The site on the lipase modulator from Lysobacter posed a mixed chemical problem. Its largely helical surface set nonpolar side chains among charged ones, so a binder had to cover the former without burying the latter unpaired.

Target sequence: MLATPQAQQYRQRQRFQHEARQFFAQAERLPASERERRAQALQRDIDAYEGAGELSAGETVLLRVALIRATVADPARQAELVEALAARYRGEAERRNAQWLRQQAQDPRFRDYKRREQEIVAEVMAMRAFPGGLSRDEYLRQRLQAERERVYR

Starting 92-residue minibinder: MLSEKIVKTIIPIFFEDLKQYIDSIDIENLPVVSEDFYRLKEIIEKNNDDYDLEEIISILEDMKDNINDKYPSLKYLVSAFIEFLREFLEDE

All structures and binding outcomes were computed, and none was measured. Every substitution was in the binder, and each mutant was made from and compared with the template, the best design up to that point.

I13L altered a helix 1 residue that packed against target A86, Y89 and R90. When it was modeled, the complex was about as stable as before, and the template was kept. Leucine held those contacts and reached target V61, while binder I10 lost V61 and binder F14 lost target L62. The gain and losses may have canceled.

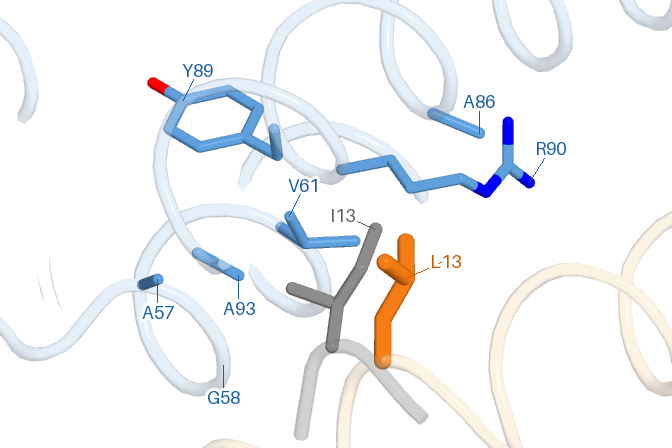
I13L near target V61, A86, Y89 and R90, with the old side chain gray, the new one orange and target residues blue. Only one of the repeated predictions is pictured each time, with dashes for its possible hydrogen bonds; some don't hold up in repeat predictions, and the text doesn't count them.

S73R replaced a helix 4 serine that grazed target Y10 and R13. It was expected to strengthen the complex, and the mutant became the template. Arginine formed a salt bridge with target E59, probably helped by its greater reach, and binder Y76 also came to pack on E59.

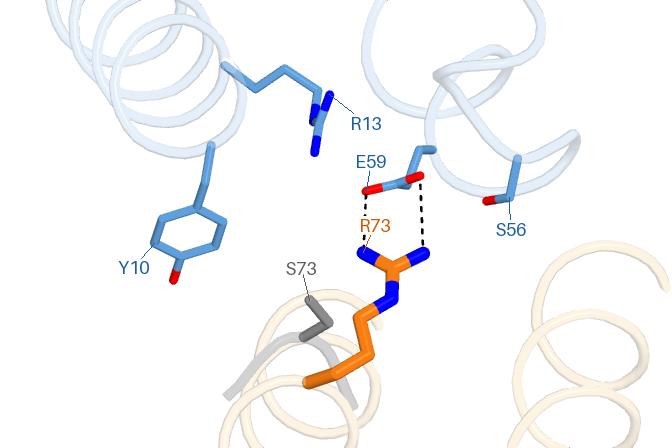
S73R with target Y10, R13, S56 and E59.

E16Y changed a helix 1 glutamate lying against target A93 and N97. Predicted affinity was much higher afterward, and the substitution was carried forward. Tyrosine kept both contacts and added target E94, while the pose shifted and binder T9 and P12 settled against target R90. The ring probably covered this surface better while removing a negative charge near E94.

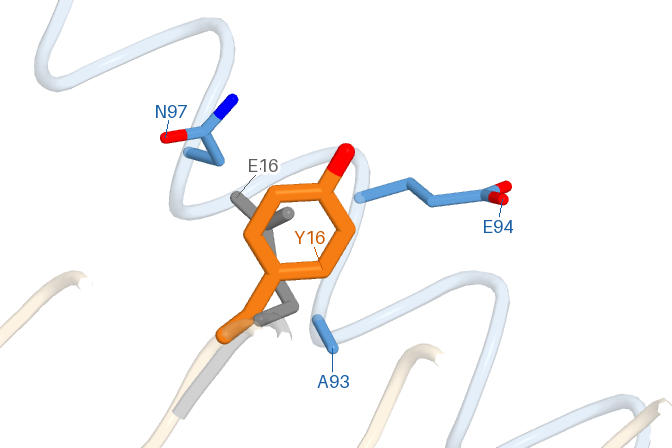
E16Y with target A93, E94 and N97.

L2R affected a loop leucine that only brushed target V65 and V82. The result was a far worse predicted binder, which was discarded. Arginine found no steady partner, the pose shifted, and binder I6 and T9 lost target E83 and R90, respectively. A charge may have suited this nonpolar neighborhood poorly, although such faint original contacts hardly explained so large a loss.

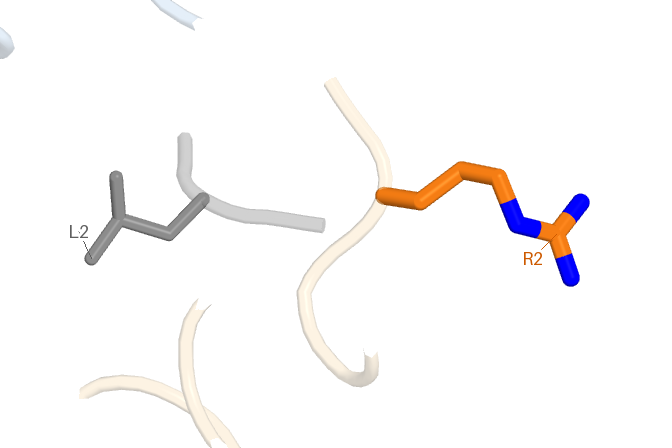
L2R, with the old binder laid onto the new pose and no target residue close enough to be drawn.

The next mutant combined T9D, P12V, N29T and Y76E. Binder T9 had packed on target A86 and R90, P12 on R90, and N29 and Y76 had hydrogen-bonded to target R141 and E59, respectively. The mutant gained predicted affinity and became the template. D9 formed a salt bridge with R90, V12 still packed on R90, and T29 rested against R141. E76 packed on target Y10, paired with target R13 and hydrogen-bonded to target Q14, despite lying near the like-charged E59. The new charge pairs plausibly helped, but no substitution could be credited alone.

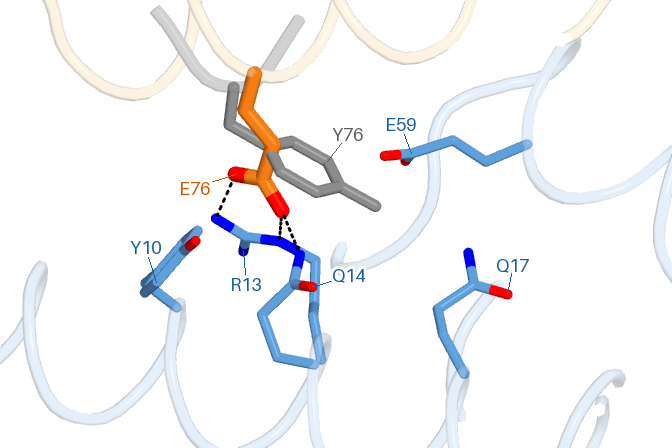
Y76E with target Y10, R13, Q14, Q17 and E59.

I13M replaced an isoleucine now nestled among target A57, V61, A86, Y89 and R90. In the model, the complex was destabilized, and the mutant was dropped. Methionine kept these contacts except A57, and binder D9 lost A86. A flexible, unbranched chain perhaps fitted less snugly than isoleucine or leucine.

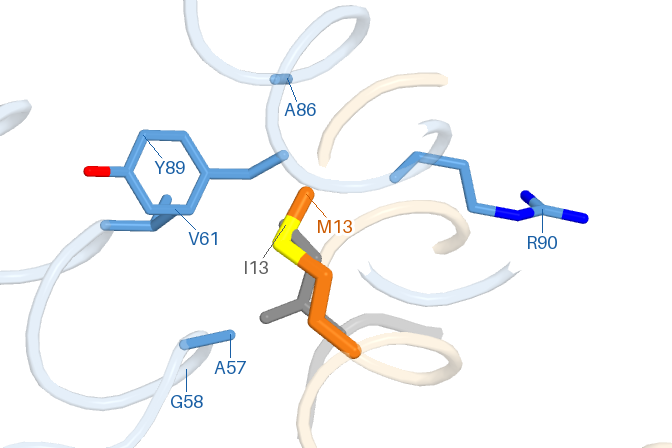
I13M with target A57, V61, A86, Y89 and R90.

I6V shortened a helix 1 side chain resting on target V82 and E83. It was expected to leave binding essentially unchanged and was not adopted. Valine reached both residues, suggesting that the extra carbon of isoleucine contributed little.

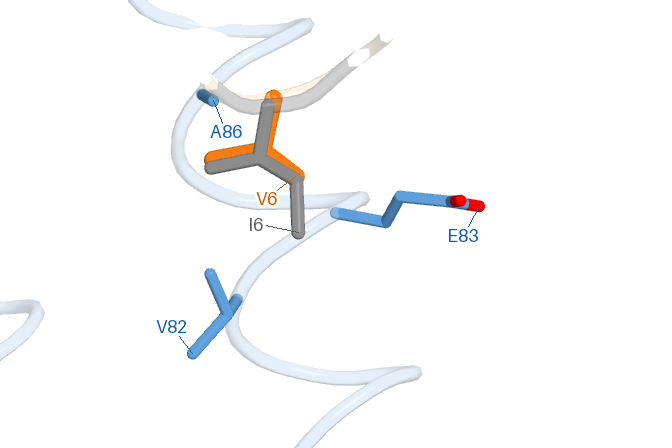
I6V with target V82, E83 and A86.

E28F, Y38N, R73Q and E76W were introduced together. Binder E28 had packed on target L144 and paired with target R148, Y38 had skimmed target Q118, and R73 and E76 had paired with target E59 and R13, respectively. Predicted affinity was lower, so the template stood. F28 and N38 made no steady contact, Q73 grazed target Q6, and W76 kept only target Y10. The lost salt bridges were a likely cause, though their separate costs were unresolved.

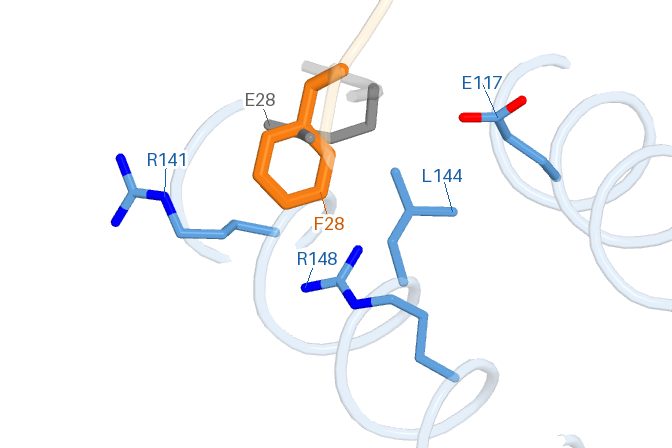
E28F with target E117, R141, L144 and R148.

R73Y replaced the arginine that paired with target E59 and lay against target R13. This gave a worse predicted binder, which was set aside. Tyrosine hydrogen-bonded to the backbone of target S56 but lost the salt bridge. Together with S73R, this suggested that pairing with E59 outweighed any repulsion from R13.

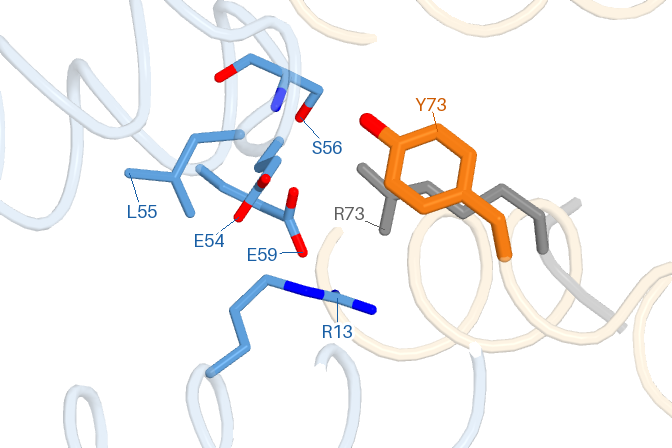
R73Y with target R13, S56 and E59.

S34R changed a helix 2 serine with no steady target contact. The mutant roughly kept the predicted affinity of the template, which remained in place. Arginine lay near the like-charged target K114 without finding a partner, and solvent may have screened the repulsion.

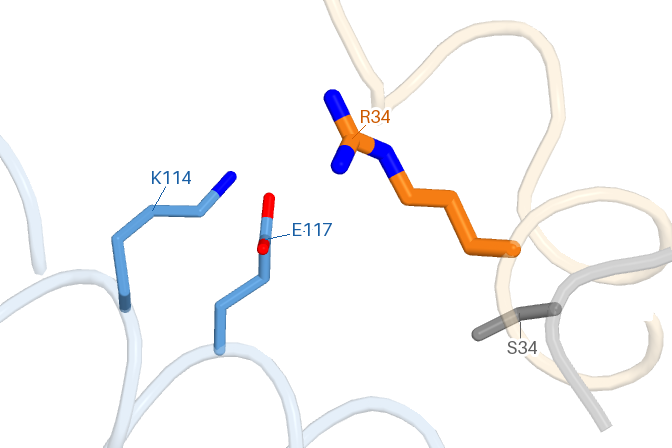
S34R with target K114 and E117.

E28D shortened the loop acid that contacted target L144 and R148. The modeled complex was largely unaffected, and glutamate was retained. Aspartate preserved the packing and salt bridge and hydrogen-bonded to target Y113, but it approached the acidic target E117, and binder P31 lost target M125. Either acid apparently sufficed beside R148.

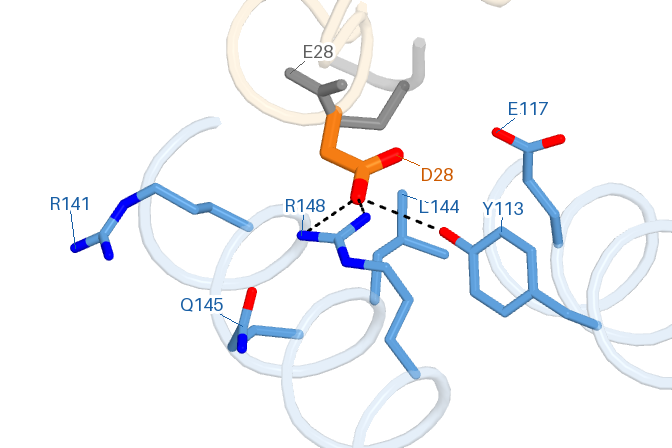
E28D with target Y113, E117, L144 and R148.

D9L replaced the aspartate that packed on target A86 and formed a salt bridge with target R90. Little change in stability was predicted, and the template was kept. Leucine packed on target A86, A87 and R90. Either the added nonpolar contact offset the lost bridge, or that bridge had been worth little.

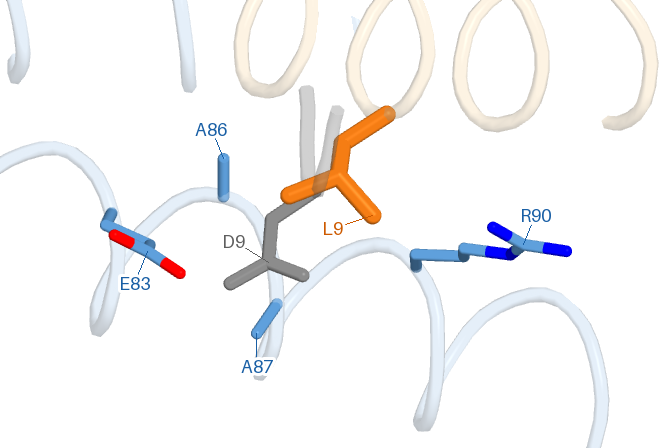
D9L with target E83, A86, A87 and R90.

Another mutant carried L2I, I6P, Y16R and R73V. Binder L2 had brushed target V65 and V82, I6 had covered V82 and E83, Y16 had covered A93, E94 and N97, and R73 had paired with E59. Predicted affinity was far lower, and the mutant was rejected. It could not be placed reliably on the target, so its contacts were unknown. Proline may have disrupted helix 1, and two previously favorable substitutions were lost at the same time.

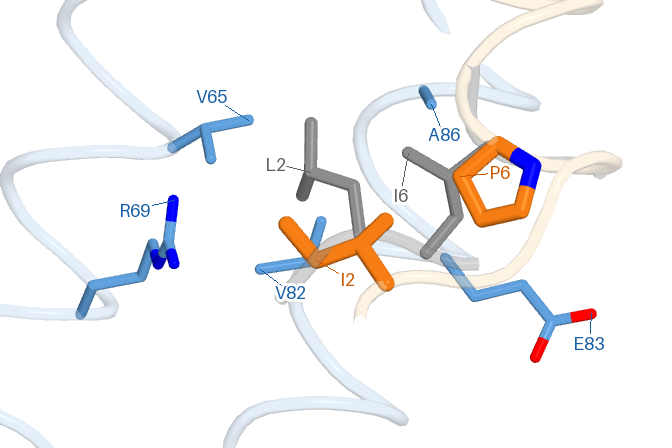
I6P and L2I laid onto the earlier design's pose, with target V65, R69, V82, E83 and A86.

K5R, V12T, I27L and E76N were made together. Binder K5 and I27 had lightly touched target E83 and E117, respectively, V12 had packed on target R90, and E76 had engaged target Y10, R13 and Q14. The combination was a worse predicted binder and was not kept. R5 and T12 behaved like their predecessors and L27 packed on E117, but N76 merely skimmed target Y10 and E59. Loss of the bonds to R13 and Q14 was a plausible, though not isolated, cause.

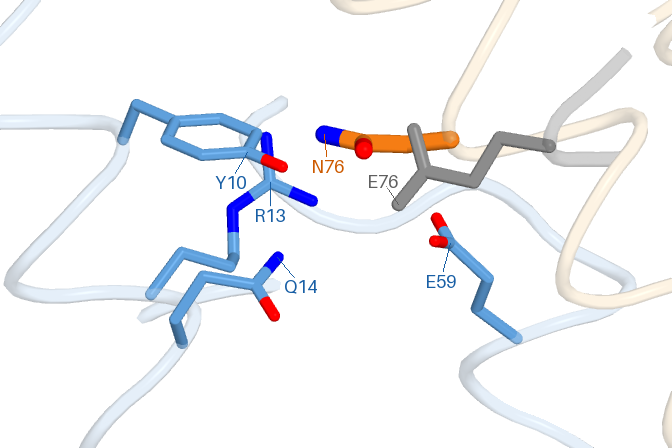
E76N with target Y10, R13, Q14 and E59.

M1W, I6K, Y16N and L77N formed the next set. Binder M1 had grazed target R69, and L77 had grazed target S56 and E59, while I6 covered target V82 and E83 and Y16 covered target A93, E94 and N97. The mutant lost much predicted affinity and was discarded. In a shifted pose, W1 packed on R69 and V82, K6 paired with E83 but left V82, and N77 hydrogen-bonded to E59. N16 had no steady contact. The new contacts apparently could not make up for lost packing along helix 1.

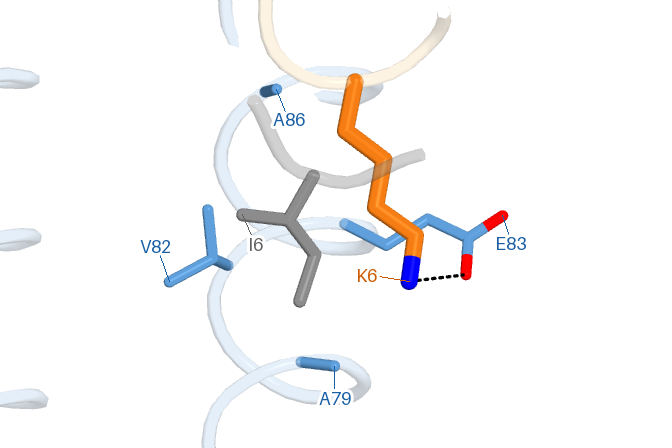
I6K with target A79, V82, E83 and A86.

V12T and E76N were also combined with L30I and P72S. Binder L30 and P72 had lacked steady target contacts, whereas V12 touched target R90 and E76 bonded to target R13 and Q14. The modeled complex was destabilized, and the template stood. T12 kept R90, I30 brushed target D137 and L140, S72 made no steady contact, and N76 only grazed target E59. Binder D26 also lost its salt bridge with target R148. The contacts again implicated position 76, but both mutants with E76N also carried V12T.

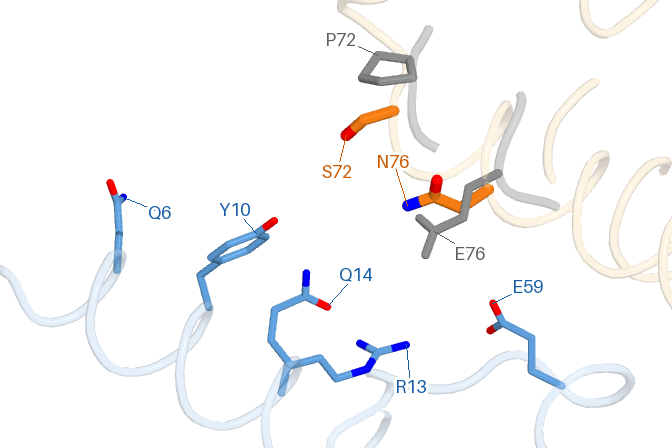
E76N and P72S with target Q6, Y10, R13, Q14 and E59.

I6R, D9N, I10T and L77Y were applied together. Binder I6 had packed on target V82 and E83, D9 had paired with R90, I10 had covered V61 and L62, and L77 had skimmed S56 and E59. The set was expected to weaken the complex and was not adopted. The pose shifted, with R6 packing on target A79, V82 and E83, N9 hydrogen-bonding to R90, and Y77 lying on target G58, E59 and L62. T10 only grazed target V61 and A86, while binder I13 lost V61 and binder F14 lost G58 and L62. Poorer coverage of this nonpolar patch probably contributed.

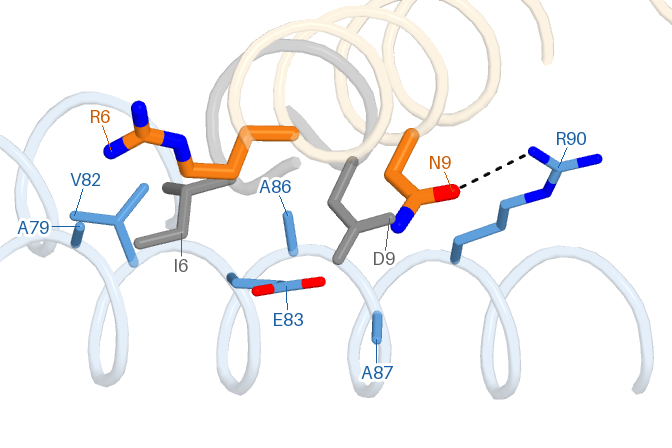
I6R and D9N with target A79, V82, E83, A86, A87 and R90.

The best design overall carried T9D, P12V, E16Y, N29T, S73R and Y76E. It had a confidently modeled interface and was predicted to bind far better than the starting design.

Final sequence: MLSEKIVKDIIVIFFYDLKQYIDSIDIETLPVVSEDFYRLKEIIEKNNDDYDLEEIISILEDMKDNINDKYPRLKELVSAFIEFLREFLEDE

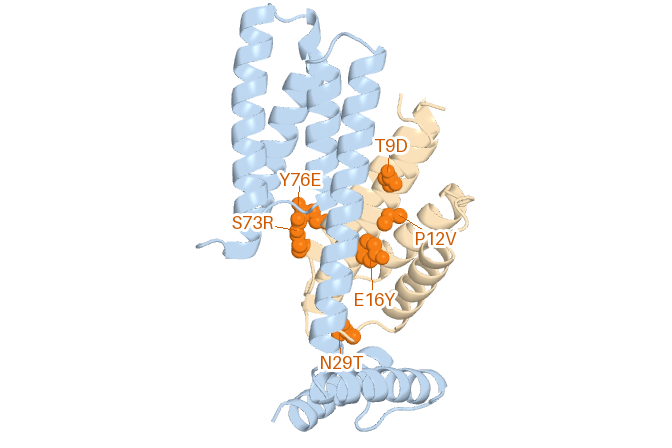
The final complex, with the target pale blue, the binder pale orange and side chains that differ from the start as orange spheres.

The predictions favored a nonpolar face on binder helix 1, with I6 or V6 on target V82, I10 and F14 over target G58, V61 and L62, and a branched aliphatic residue at position 13 between target V61 and Y89. Tyrosine at position 16, against target A93, E94 and N97, gave the largest predicted gain from a single substitution. Binder D17, never varied, hydrogen-bonded to target S56 and the adjoining backbone, while position 9 accepted either aspartate or leucine beside target R90.

Around this face, the predictions favored complementary charges: arginine at binder position 73 for target E59, an acid at position 28 for target R148, and glutamate at position 76 for target R13 and Q14. The need for those two acids was inferred only from combined substitutions. The models argued against arginine at position 2, methionine at 13 and tyrosine at 73 and, less directly, against proline or polar replacements on the nonpolar face of helix 1.